# Mutating an antibody Fv against a Bacteroidota acyl carrier protein

Target, acyl carrier protein from Bacteroidota: MQEKERYQKLKEIVKIYLPDDVSADSITMESNFTQDLNINSANLVDIVLDVEDKFDIMLENDDMDGMQTVRDALGIIDKKIAEK

Starting Fv, with VH and VL each numbered sequentially: VH: EVQLVQSGAEVKKPGASVKVSCKASGYTFTRNISHWVRQAPGQGLEWIGGILLGRRKIKYRRKFQGRVTMTADTSTSTVYMELSSLRSEDTAVYYCTRIPRGSRPKDKDYWGQGTLVTVSS VL: DVQVTQSPSSLSASVGDRVTITCRSSQSSSFFNAFQFLSWYLHKPGKAPQLLIYGASDRASGVPDRFSGSGSGTDFTLTISSLQPEDFATYYCLQMYFYTNTFGQGTKVEIK

The two are predicted to dock like this:
């Protein structure tokens, strides 16, 4: 799976959980999940669960530490796929 | 409304196994993490493990790794915890629970009524 | 495994006293650098544990405002501003993060 494809799949997941006043078109690699996209913690949990399902990975507490942006999430997804 | 109903009390001999069930109703079962927690007499609460339903992704506390098995049956909305090679110190009340993550839960946290497991000769 | 340590292990206090319980985790409870996966529970013998505080500082529904939580990262505090007779119980902090949960060892609060 190429990086561009992984980004698109992550974007599709994040889009589901955006507040009504945030456009999916505003999502970039640099988007901060809470500060830029205004996603609450319950929806962030659902994003993580959907990511685990989509990529068939398990995210641990240490993987979540410091995760703030879409780029951070992609880096962690790539790491967990490689560790399979 | 959410309910977690556990199987009844059990008495076991050392070296045996026990399997406790927990039937859930009133919520979307497959997107929740079900947990097992126990309390031995005179002791604090101790987390045993958790299972993400539907994907069977499982994590156990290291202390129980190798003796505990958690499974789920999504068709019956039931989770199971099996503890093998029982010892007297495994005597405890075992709870299943859905503990919310992040923000406040839609339906709060929920706990089963508890299952007393007694391990004695 | 994450280690969670509470202090003190027990205390005795009078009705009306301010009570403070601390909790330290070996691993940060921060989620997306914005939320804290740290909860406080009250537990009485023969009953299921009762959620008091989630997200480090948010009171659960129906919990009196004398209960408050604070802290972030690895260090957290539960405060009971004016102890009532019904507050006799054991209190646990819980680091709750997806698949892993770790309870502190508990703090028994006894009313004089």
């Amino acid at each position: 799976m190429q990086e561009k494809e992984r980004y698109q799949k992550l974007k599709e997941i994040v889009k589901i959980y955006l507040p009504d006043d945030v456009s999916a078109d505003s999502i970039t690699m640099e988007s901060n999940f809470t500060q830029d996209l205004n996603i609450n913690s319950a929806n962030l949990v659902d994003i993580v669960l959907d990511v685990e399902d989509k990529f068939d990975i398990m995210l641990e507490n240490d993987d979540m530490d410091g995760m703030q942006t879409v780029r951070d999430a992609l880096g962690i997804i790539d790491k967990k796929i490689a560790e399979k | 409304e959410v309910q977690l109903v556990q199987s009844g009390a059990e008495v076991k001999k050392p070296g045996a196994s026990v399997k406790v069930s927990c039937k859930a109703s009133g919520y979307t079962f497959t997107r929740n993490i079900s947990h097992w927690v126990r309390q031995a007499p005179g002791q604090g609460l101790e987390w045993i493990g958790g299972i993400l339903l539907g994907r069977r992704k499982i994590k156990y506390r290291r202390k129980f790794q190798g003796r505990v098995t958690m499974t789920a049956d999504t068709s019956t909305s039931t989770v199971y915890m099996e503890l093998s090679s029982l010892r007297s110190e495994d005597t405890a009340v075992y709870y299943c629970t859905r503990i919310p993550r992040g923000s406040r839960p839609k339906d709060k946290d929920y706990w089963g009524q508890g299952t007393l497991v007694t391990v004695s000769s | 495994d994450v280690q969670v340590t509470q202090s003190p292990s027990s205390l005795s206090a009078s009705v009306g006293d301010r009570v403070t319980i601390t909790c330290r985790s070996s691993q940060s409870s921060s989620f997306f650098n914005a939320f804290q996966f740290l909860s406080w529970y009250l537990h009485k013998p023969g009953k299921a544990p009762q959620l008091l505080i989630y997200g480090a500082s948010d009171r659960a529904s129906g919990v009196p405002d004398r209960f408050s939580g604070s802290g972030s990262g690895t260090d957290f505090t539960l405060t009971i501003s004016s102890l009532q007779p019904e507050d006799f119980a054991t209190y646990y902090c819980l680091q709750m993060y997806f698949y892993t949960n770790t309870f502190g060892q508990g703090t028994k609060v006894e009313i004089k």

All structures and binding effects described here were computed rather than measured.

## Trial 1

VL Tyr97 to Pro appeared detrimental to predicted binding. The tyrosine, in CDR-L3, had rested against target Asn61 and Met64, whereas proline reached only Asn61. The smaller contact surface may explain the loss, although proline also restricts the backbone and could have strained the loop. The starting design remained the running best.

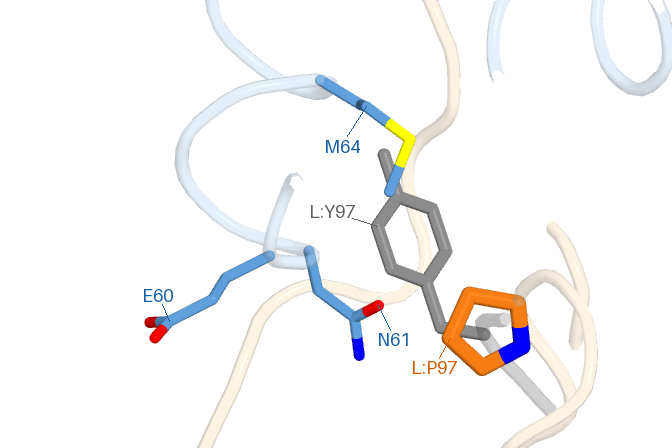
VL Tyr97 to Pro, with the old side chain in gray, the new one in orange, and target Glu60, Asn61 and Met64 in blue. Only one of the repeated predictions is pictured each time, with dashes for its possible hydrogen bonds; the text goes by what most predictions agree on, which may be fewer bonds.

## Trial 2

What VH Arg31 to Lys and VL Phe31 to Ile did to predicted binding was weaken it. The CDR-H1 arginine had formed a hydrogen bond to target Tyr17 and salt bridges with Asp46 and Asp50. The CDR-L1 phenylalanine had covered hydrophobic target residues Leu44, Val45, Val48 and Met64. The variant could not be placed reliably on the target, and this trial alone could not separate the two mutations.

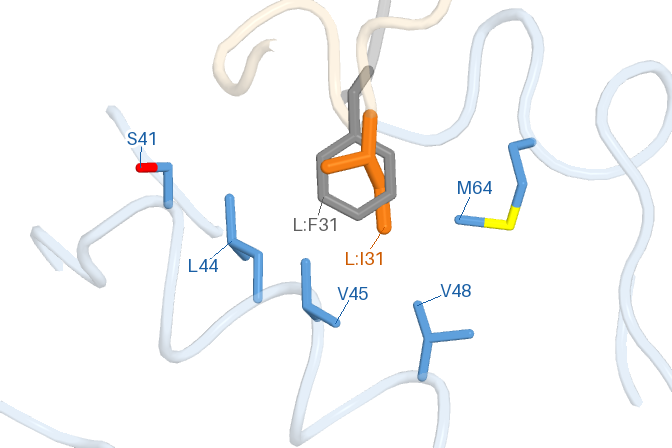
VL Phe31 to Ile, shown with target Ser41, Leu44, Val45, Val48 and Met64.

## Trial 3

Under VL Phe32 to Val, computed affinity for the target went down sharply. This CDR-L1 ring had nestled among target Phe33, Leu44, Val48 and Met67. No trustworthy complex emerged for the variant, so its contacts were unknown. Valine is hydrophobic too, but short and branched, which suggested that the site needed the reach and broad face of a ring.

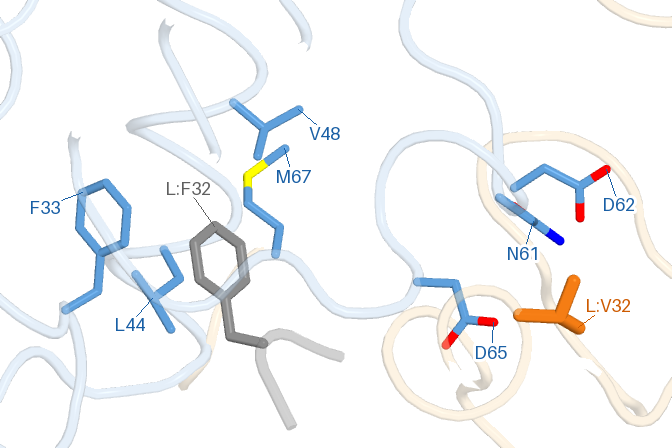
VL Phe32 to Val, with target residues including Phe33, Leu44, Val48 and Met67.

## Trial 4

When VL Phe35 to Ser and VL Tyr97 to His were applied, modelled binding went down. VL Phe35, in CDR-L1, had lain across target Thr34, Asn40, Ser41 and Leu44, while serine held no lasting contact. The histidine replaced tyrosine's packing with hydrogen bonds to target Asn61 and Asp65, and the VL Gln36 backbone gained one to target Ser41.

Meanwhile VL Phe31, Asn33 and Ala34 lost their packing against target Val45, Gln68 and Thr34, respectively. The new polar bonds apparently did not repay the lost packing.

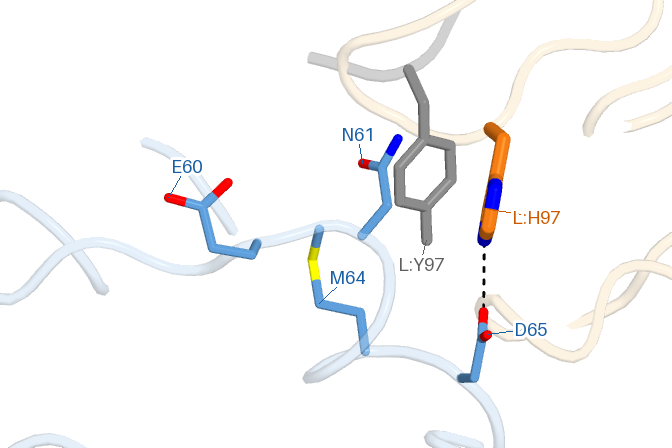
VL Tyr97 to His beside target Glu60, Asn61, Met64 and Asp65.

## Trial 5

Predicted binding, given VH Arg31 to Asp and VL Ser28 to Glu, dropped steeply. The arginine had paired with target Asp46 and Asp50, while the CDR-L1 serine had no regular partner. Both mutations added negative charge against an acidic target, so repulsion was plausible, but the variant's placement was too uncertain to show it.

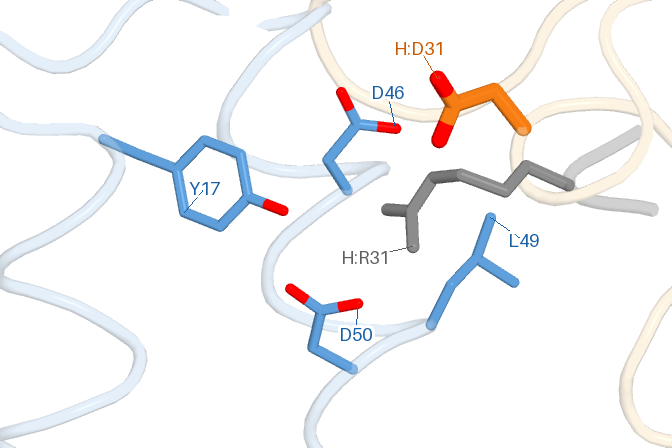
VH Arg31 to Asp, shown with target Tyr17, Asp46, Leu49 and Asp50.

## Trial 6

VH Arg31 to Tyr with VH Ile58 to Phe appeared inconsequential for predicted binding. Tyrosine kept none of the arginine's bonds, and VH position 58, in CDR-H2, held no consistent contact before or after. VH Lys59 also lost its salt bridge to target Glu60, and VL Phe98 its contact with target Leu49.

Gains elsewhere may have compensated: VH Arg55 met target Leu49 and paired with Asp50, while VH Lys57 paired with target Asp53. The running best did not change.

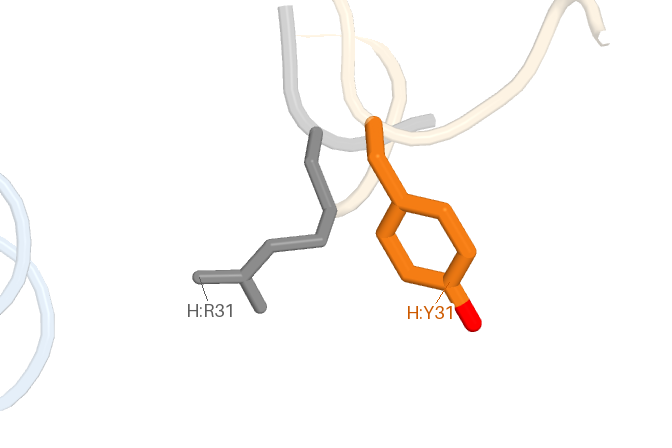
VH Arg31 to Tyr, with no target residue near enough to be drawn.

## Trial 7

What VL Gln27 to Leu and VL Phe31 to Leu did to computed binding was weaken it greatly. A leucine side chain could not supply the glutamine's hydrogen bond to target Asp62, and it offered less surface than the ring that had covered target Leu44, Val45, Val48 and Met64. Either CDR-L1 change could have mattered, and the variant gave no dependable structure to inspect.

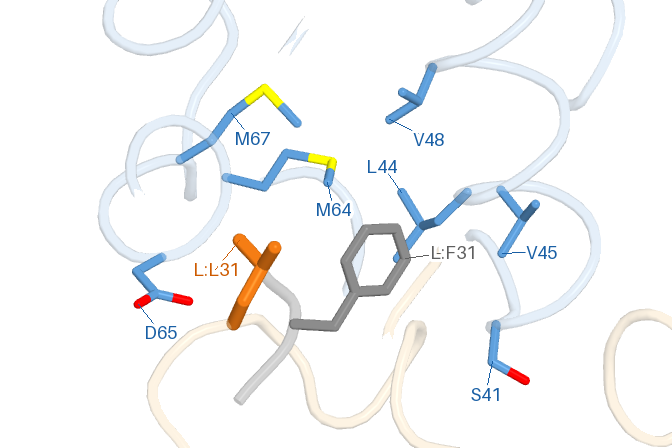
VL Phe31 to Leu, with target residues including Leu44, Val45, Val48 and Met64.

## Trial 8

Under VL Phe31 to Ile alone, predicted affinity went down. This mutation was thus enough to cause a setback like that of trial 2, without the VH lysine. The bound arrangement again stayed unresolved. Since isoleucine preserved hydrophobicity, the patch around target Val45 and Val48 probably favored phenylalanine for its size and flat shape.

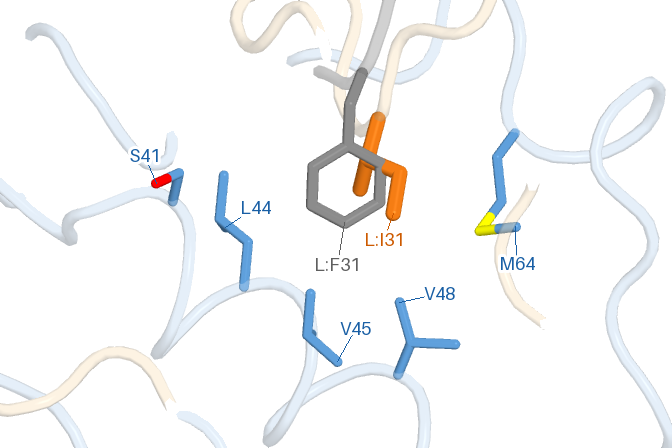
VL Phe31 to Ile, shown with target Ser41, Leu44, Val45, Val48 and Met64.

## Trial 9

When VH Gly54 to Lys was applied, modelled binding went up. Glycine, lacking a side chain, had made no sustained contact from CDR-H2. Lysine reached target Asp53 and formed a salt bridge, and this added charge pairing was the likely source of the gain. The variant became the running best.

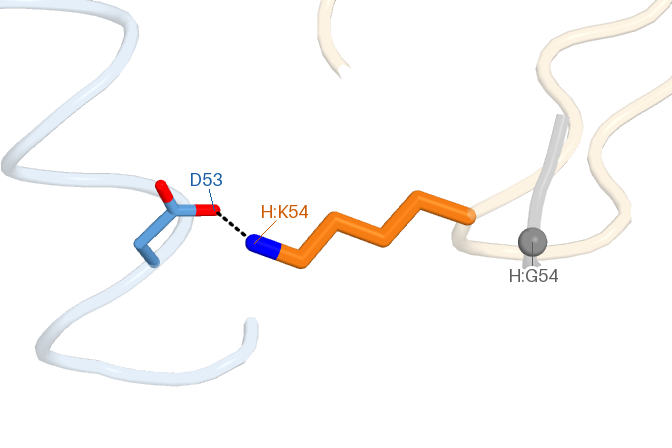
VH Gly54 to Lys beside target Asp53.

## Trial 10

Computed binding, given VL Phe35 to Tyr and VL Tyr97 to Ile, dropped far below that of the new running best. Tyrosine at VL 35 kept target Ser41 but let go of Thr34, Asn40 and Leu44, perhaps because its hydroxyl fitted poorly. Isoleucine touched target Asn61, by now also VL Tyr97's only partner.

In CDR-H2, VH Lys54 lost its bridge to target Asp53, and VH Arg55 its hydrogen bond and packing with target Glu52, suggesting a wider shift.

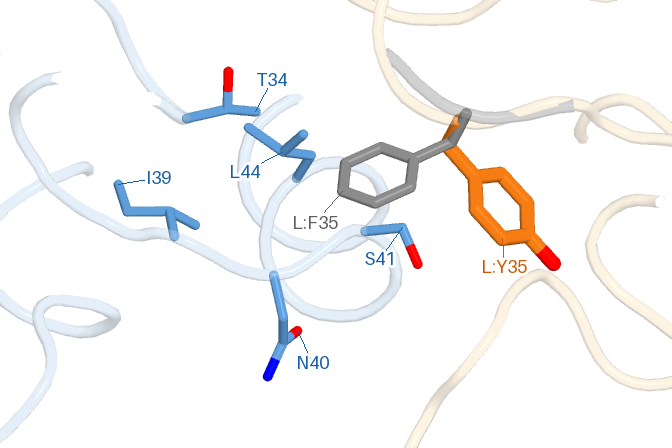
VL Phe35 to Tyr, shown with target Thr34, Ile39, Asn40, Ser41 and Leu44.

## Trial 11

VL Phe32 to Leu with VL Phe98 to Leu appeared severely detrimental to predicted binding. VL Phe32 had contacted target Phe33, Leu44, Val48 and Met67, with a main-chain hydrogen bond to Met64. VL Phe98, in CDR-L3, had covered target Val45, Val48, Leu49 and Met64. Removing both rings probably left this hydrophobic surface underfilled, though the leucines could not be located with confidence.

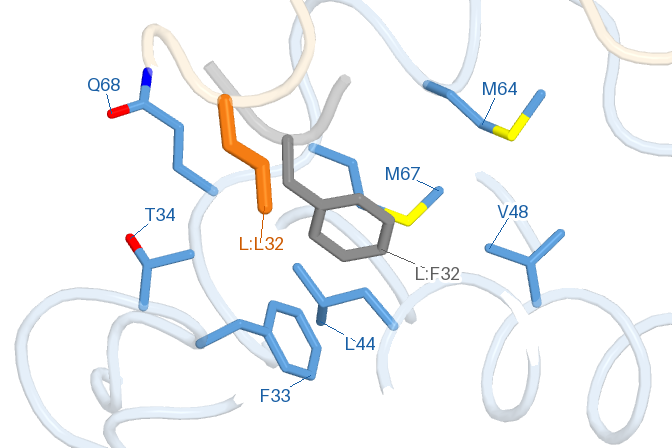
VL Phe32 to Leu, with target residues including Phe33, Leu44, Val48 and Met67.

## Trial 12

What VL Ala34 to His did to modelled binding was weaken it drastically. Both residues touched target Thr34, but contacts disappeared elsewhere: VL Phe31 left target Val48, VL Phe32 lost its backbone bond to target Met64, and VH Arg31 left target Leu49. The bulkier side chain may have nudged CDR-L1 out of position, showing how a mutation can keep its own contact yet disturb others.

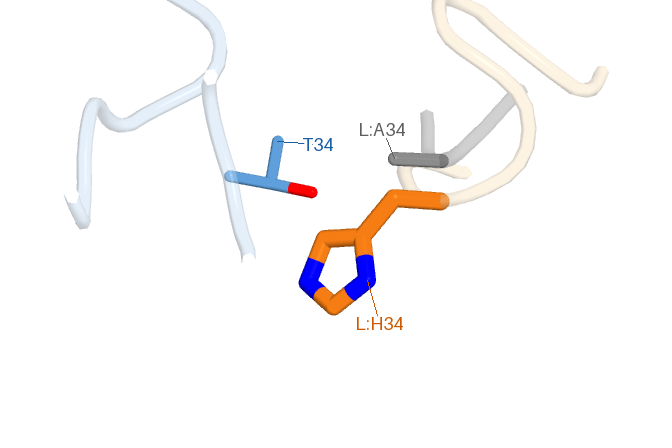
VL Ala34 to His beside target Thr34.

## Trial 13

Under VH Gly102 to Phe and VL Asn33 to Phe, computed affinity went down a long way. The CDR-H3 glycine had only grazed target Val45, while the CDR-L1 asparagine had leaned on target Gln68 and hydrogen-bonded to it. Large rings may have crowded either site, but without a reliable model of the complex that remained a guess.

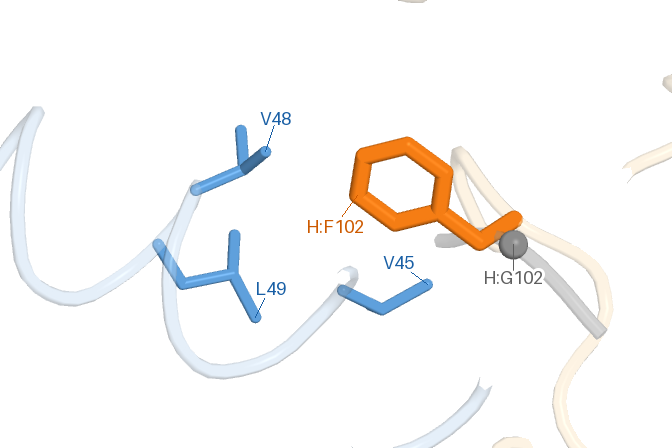
VH Gly102 to Phe, shown with target Val45, Val48 and Leu49.

## Trial 14

When VH Arg104 to His and VL Phe32 to Val were applied, predicted binding fell heavily. The CDR-H3 arginine had formed a salt bridge with target Asp46, which a shorter, mostly neutral histidine would struggle to keep. The new contacts could not be established. Because the valine alone had caused a large loss in trial 3, this result said little about the histidine.

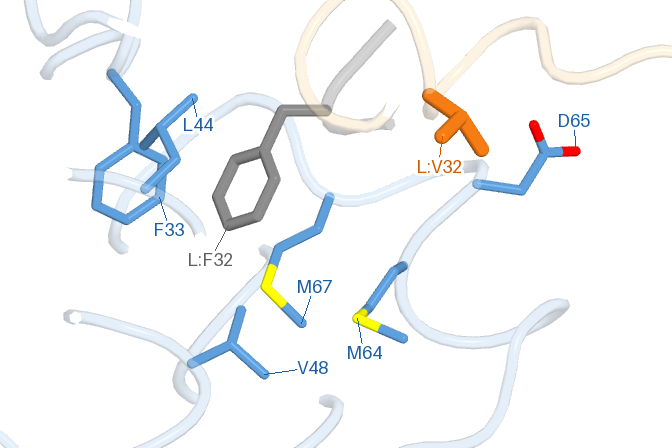
VL Phe32 to Val, with target residues including Phe33, Leu44, Val48 and Met67.

## Trial 15

Modelled binding, given VL Phe98 to Leu alone, dropped. Where the ring had spanned target Val45, Val48, Leu49 and Met64, leucine retained only Val48. Hydrogen bonds from VL Phe32 to target Met64 and from VL Asn33 to target Gln68 vanished too, so the ring may also have helped seat CDR-L1.

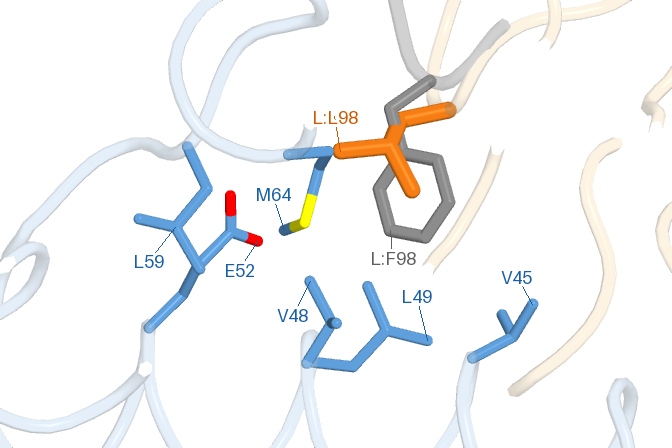
VL Phe98 to Leu, with target residues including Val45, Val48, Leu49 and Met64.

## Trial 16

VH Arg56 to Gly with VL Asn33 to Gly appeared beneficial to predicted binding. Neither residue at VH 56, in CDR-H2, engaged the target steadily. Glycine at VL 33 gave up the hydrogen bond and packing with target Gln68, merely brushing it and Asp65, while VH Lys54 gained packing against target Asp53.

These contacts did not readily explain the gain, though glycine may have let either loop settle better. Both mutations joined VH Lys54 in the running best.

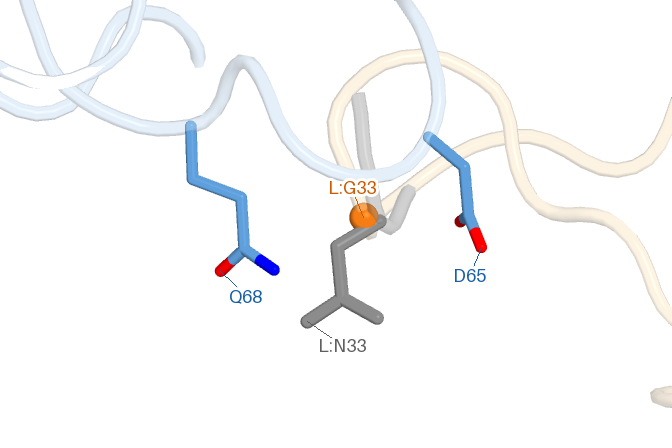
VL Asn33 to Gly beside target Asp65 and Gln68.

## Trial 17

What VL Phe98 to Leu did to the computed binding of this new running best was weaken it greatly. Phenylalanine had contacted target Val45, Val48, Leu49 and Met64, and its backbone had hydrogen-bonded to target Asn61. Leucine kept only Met64. The penalty exceeded that of trial 15, suggesting that the cost of losing the ring depended on the surrounding loops.

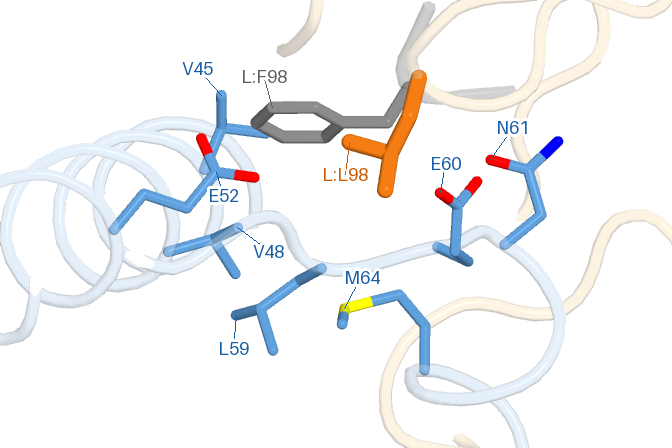
VL Phe98 to Leu, with target residues including Val45, Val48, Asn61 and Met64.

## Trial 18

Under VH Pro105 to Leu and VL Ser30 to Thr, predicted affinity went up. VH position 105, in CDR-H3, had no persistent target contact in either form. In CDR-L1, threonine kept serine's backbone hydrogen bond to target Asp65 but lost the side-chain one. VH Lys57 gained a hydrogen bond to the backbone of target Leu59.

The local contacts offered no clear explanation, and neither mutation could be credited alone. Both entered the running best.

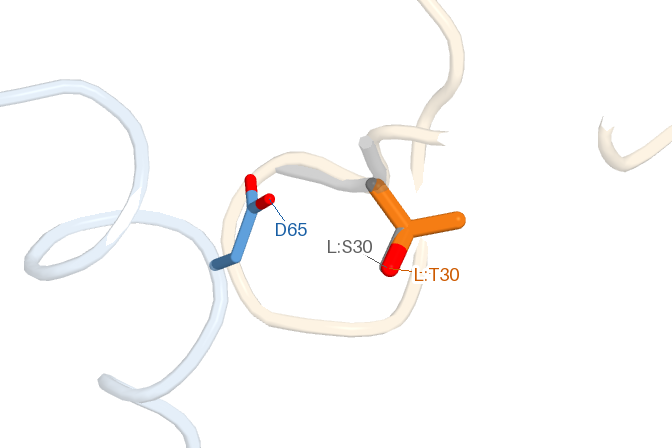
VL Ser30 to Thr beside target Asp65.

## The overall best design

The design from trial 18 was the best overall, with a confidently modelled interface and far better predicted binding than the start. It carried VH Gly54 to Lys, Arg56 to Gly and Pro105 to Leu, together with VL Ser30 to Thr and Asn33 to Gly.

Final sequence: VH: EVQLVQSGAEVKKPGASVKVSCKASGYTFTRNISHWVRQAPGQGLEWIGGILLKRGKIKYRRKFQGRVTMTADTSTSTVYMELSSLRSEDTAVYYCTRIPRGSRLKDKDYWGQGTLVTVSS VL: DVQVTQSPSSLSASVGDRVTITCRSSQSSTFFGAFQFLSWYLHKPGKAPQLLIYGASDRASGVPDRFSGSGSGTDFTLTISSLQPEDFATYYCLQMYFYTNTFGQGTKVEIK

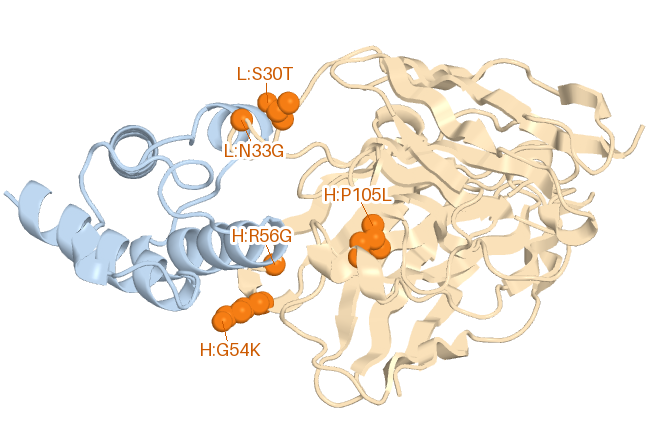
The whole final complex, with the target in pale blue, the binder in pale orange, and side chains that differ from the start as orange spheres.

## What this target wants from a binder

The predictions favored aromatic rings over the target's hydrophobic surface around Leu44, Val45, Val48 and Met64. Phenylalanine at VL 31, 32 and 98 had the firmest support, since a lone aliphatic replacement hurt at each. VL Phe35 and Tyr97 extended the packing, although their evidence came mostly from paired mutations.

Around that core, the predictions favored positive side chains facing target acids. VH Lys54, the only isolated gain, paired with target Asp53. In the final model VH Arg55 also met target Asp53 and Asp56, VH Lys57 and Lys59 met target Glu60, and VH Arg31 and Arg104 met target Asp46. VH Arg31 seemed replaceable when other salt bridges formed.

Beside the rings, the predictions favored small residues: alanine at VL 34 and, less certainly, glycine at VL 33 and VH 102. They argued against shrinking the central rings, adding bulk next to them, placing proline at VL 97 and, tentatively, bringing new negative charge toward this acidic target.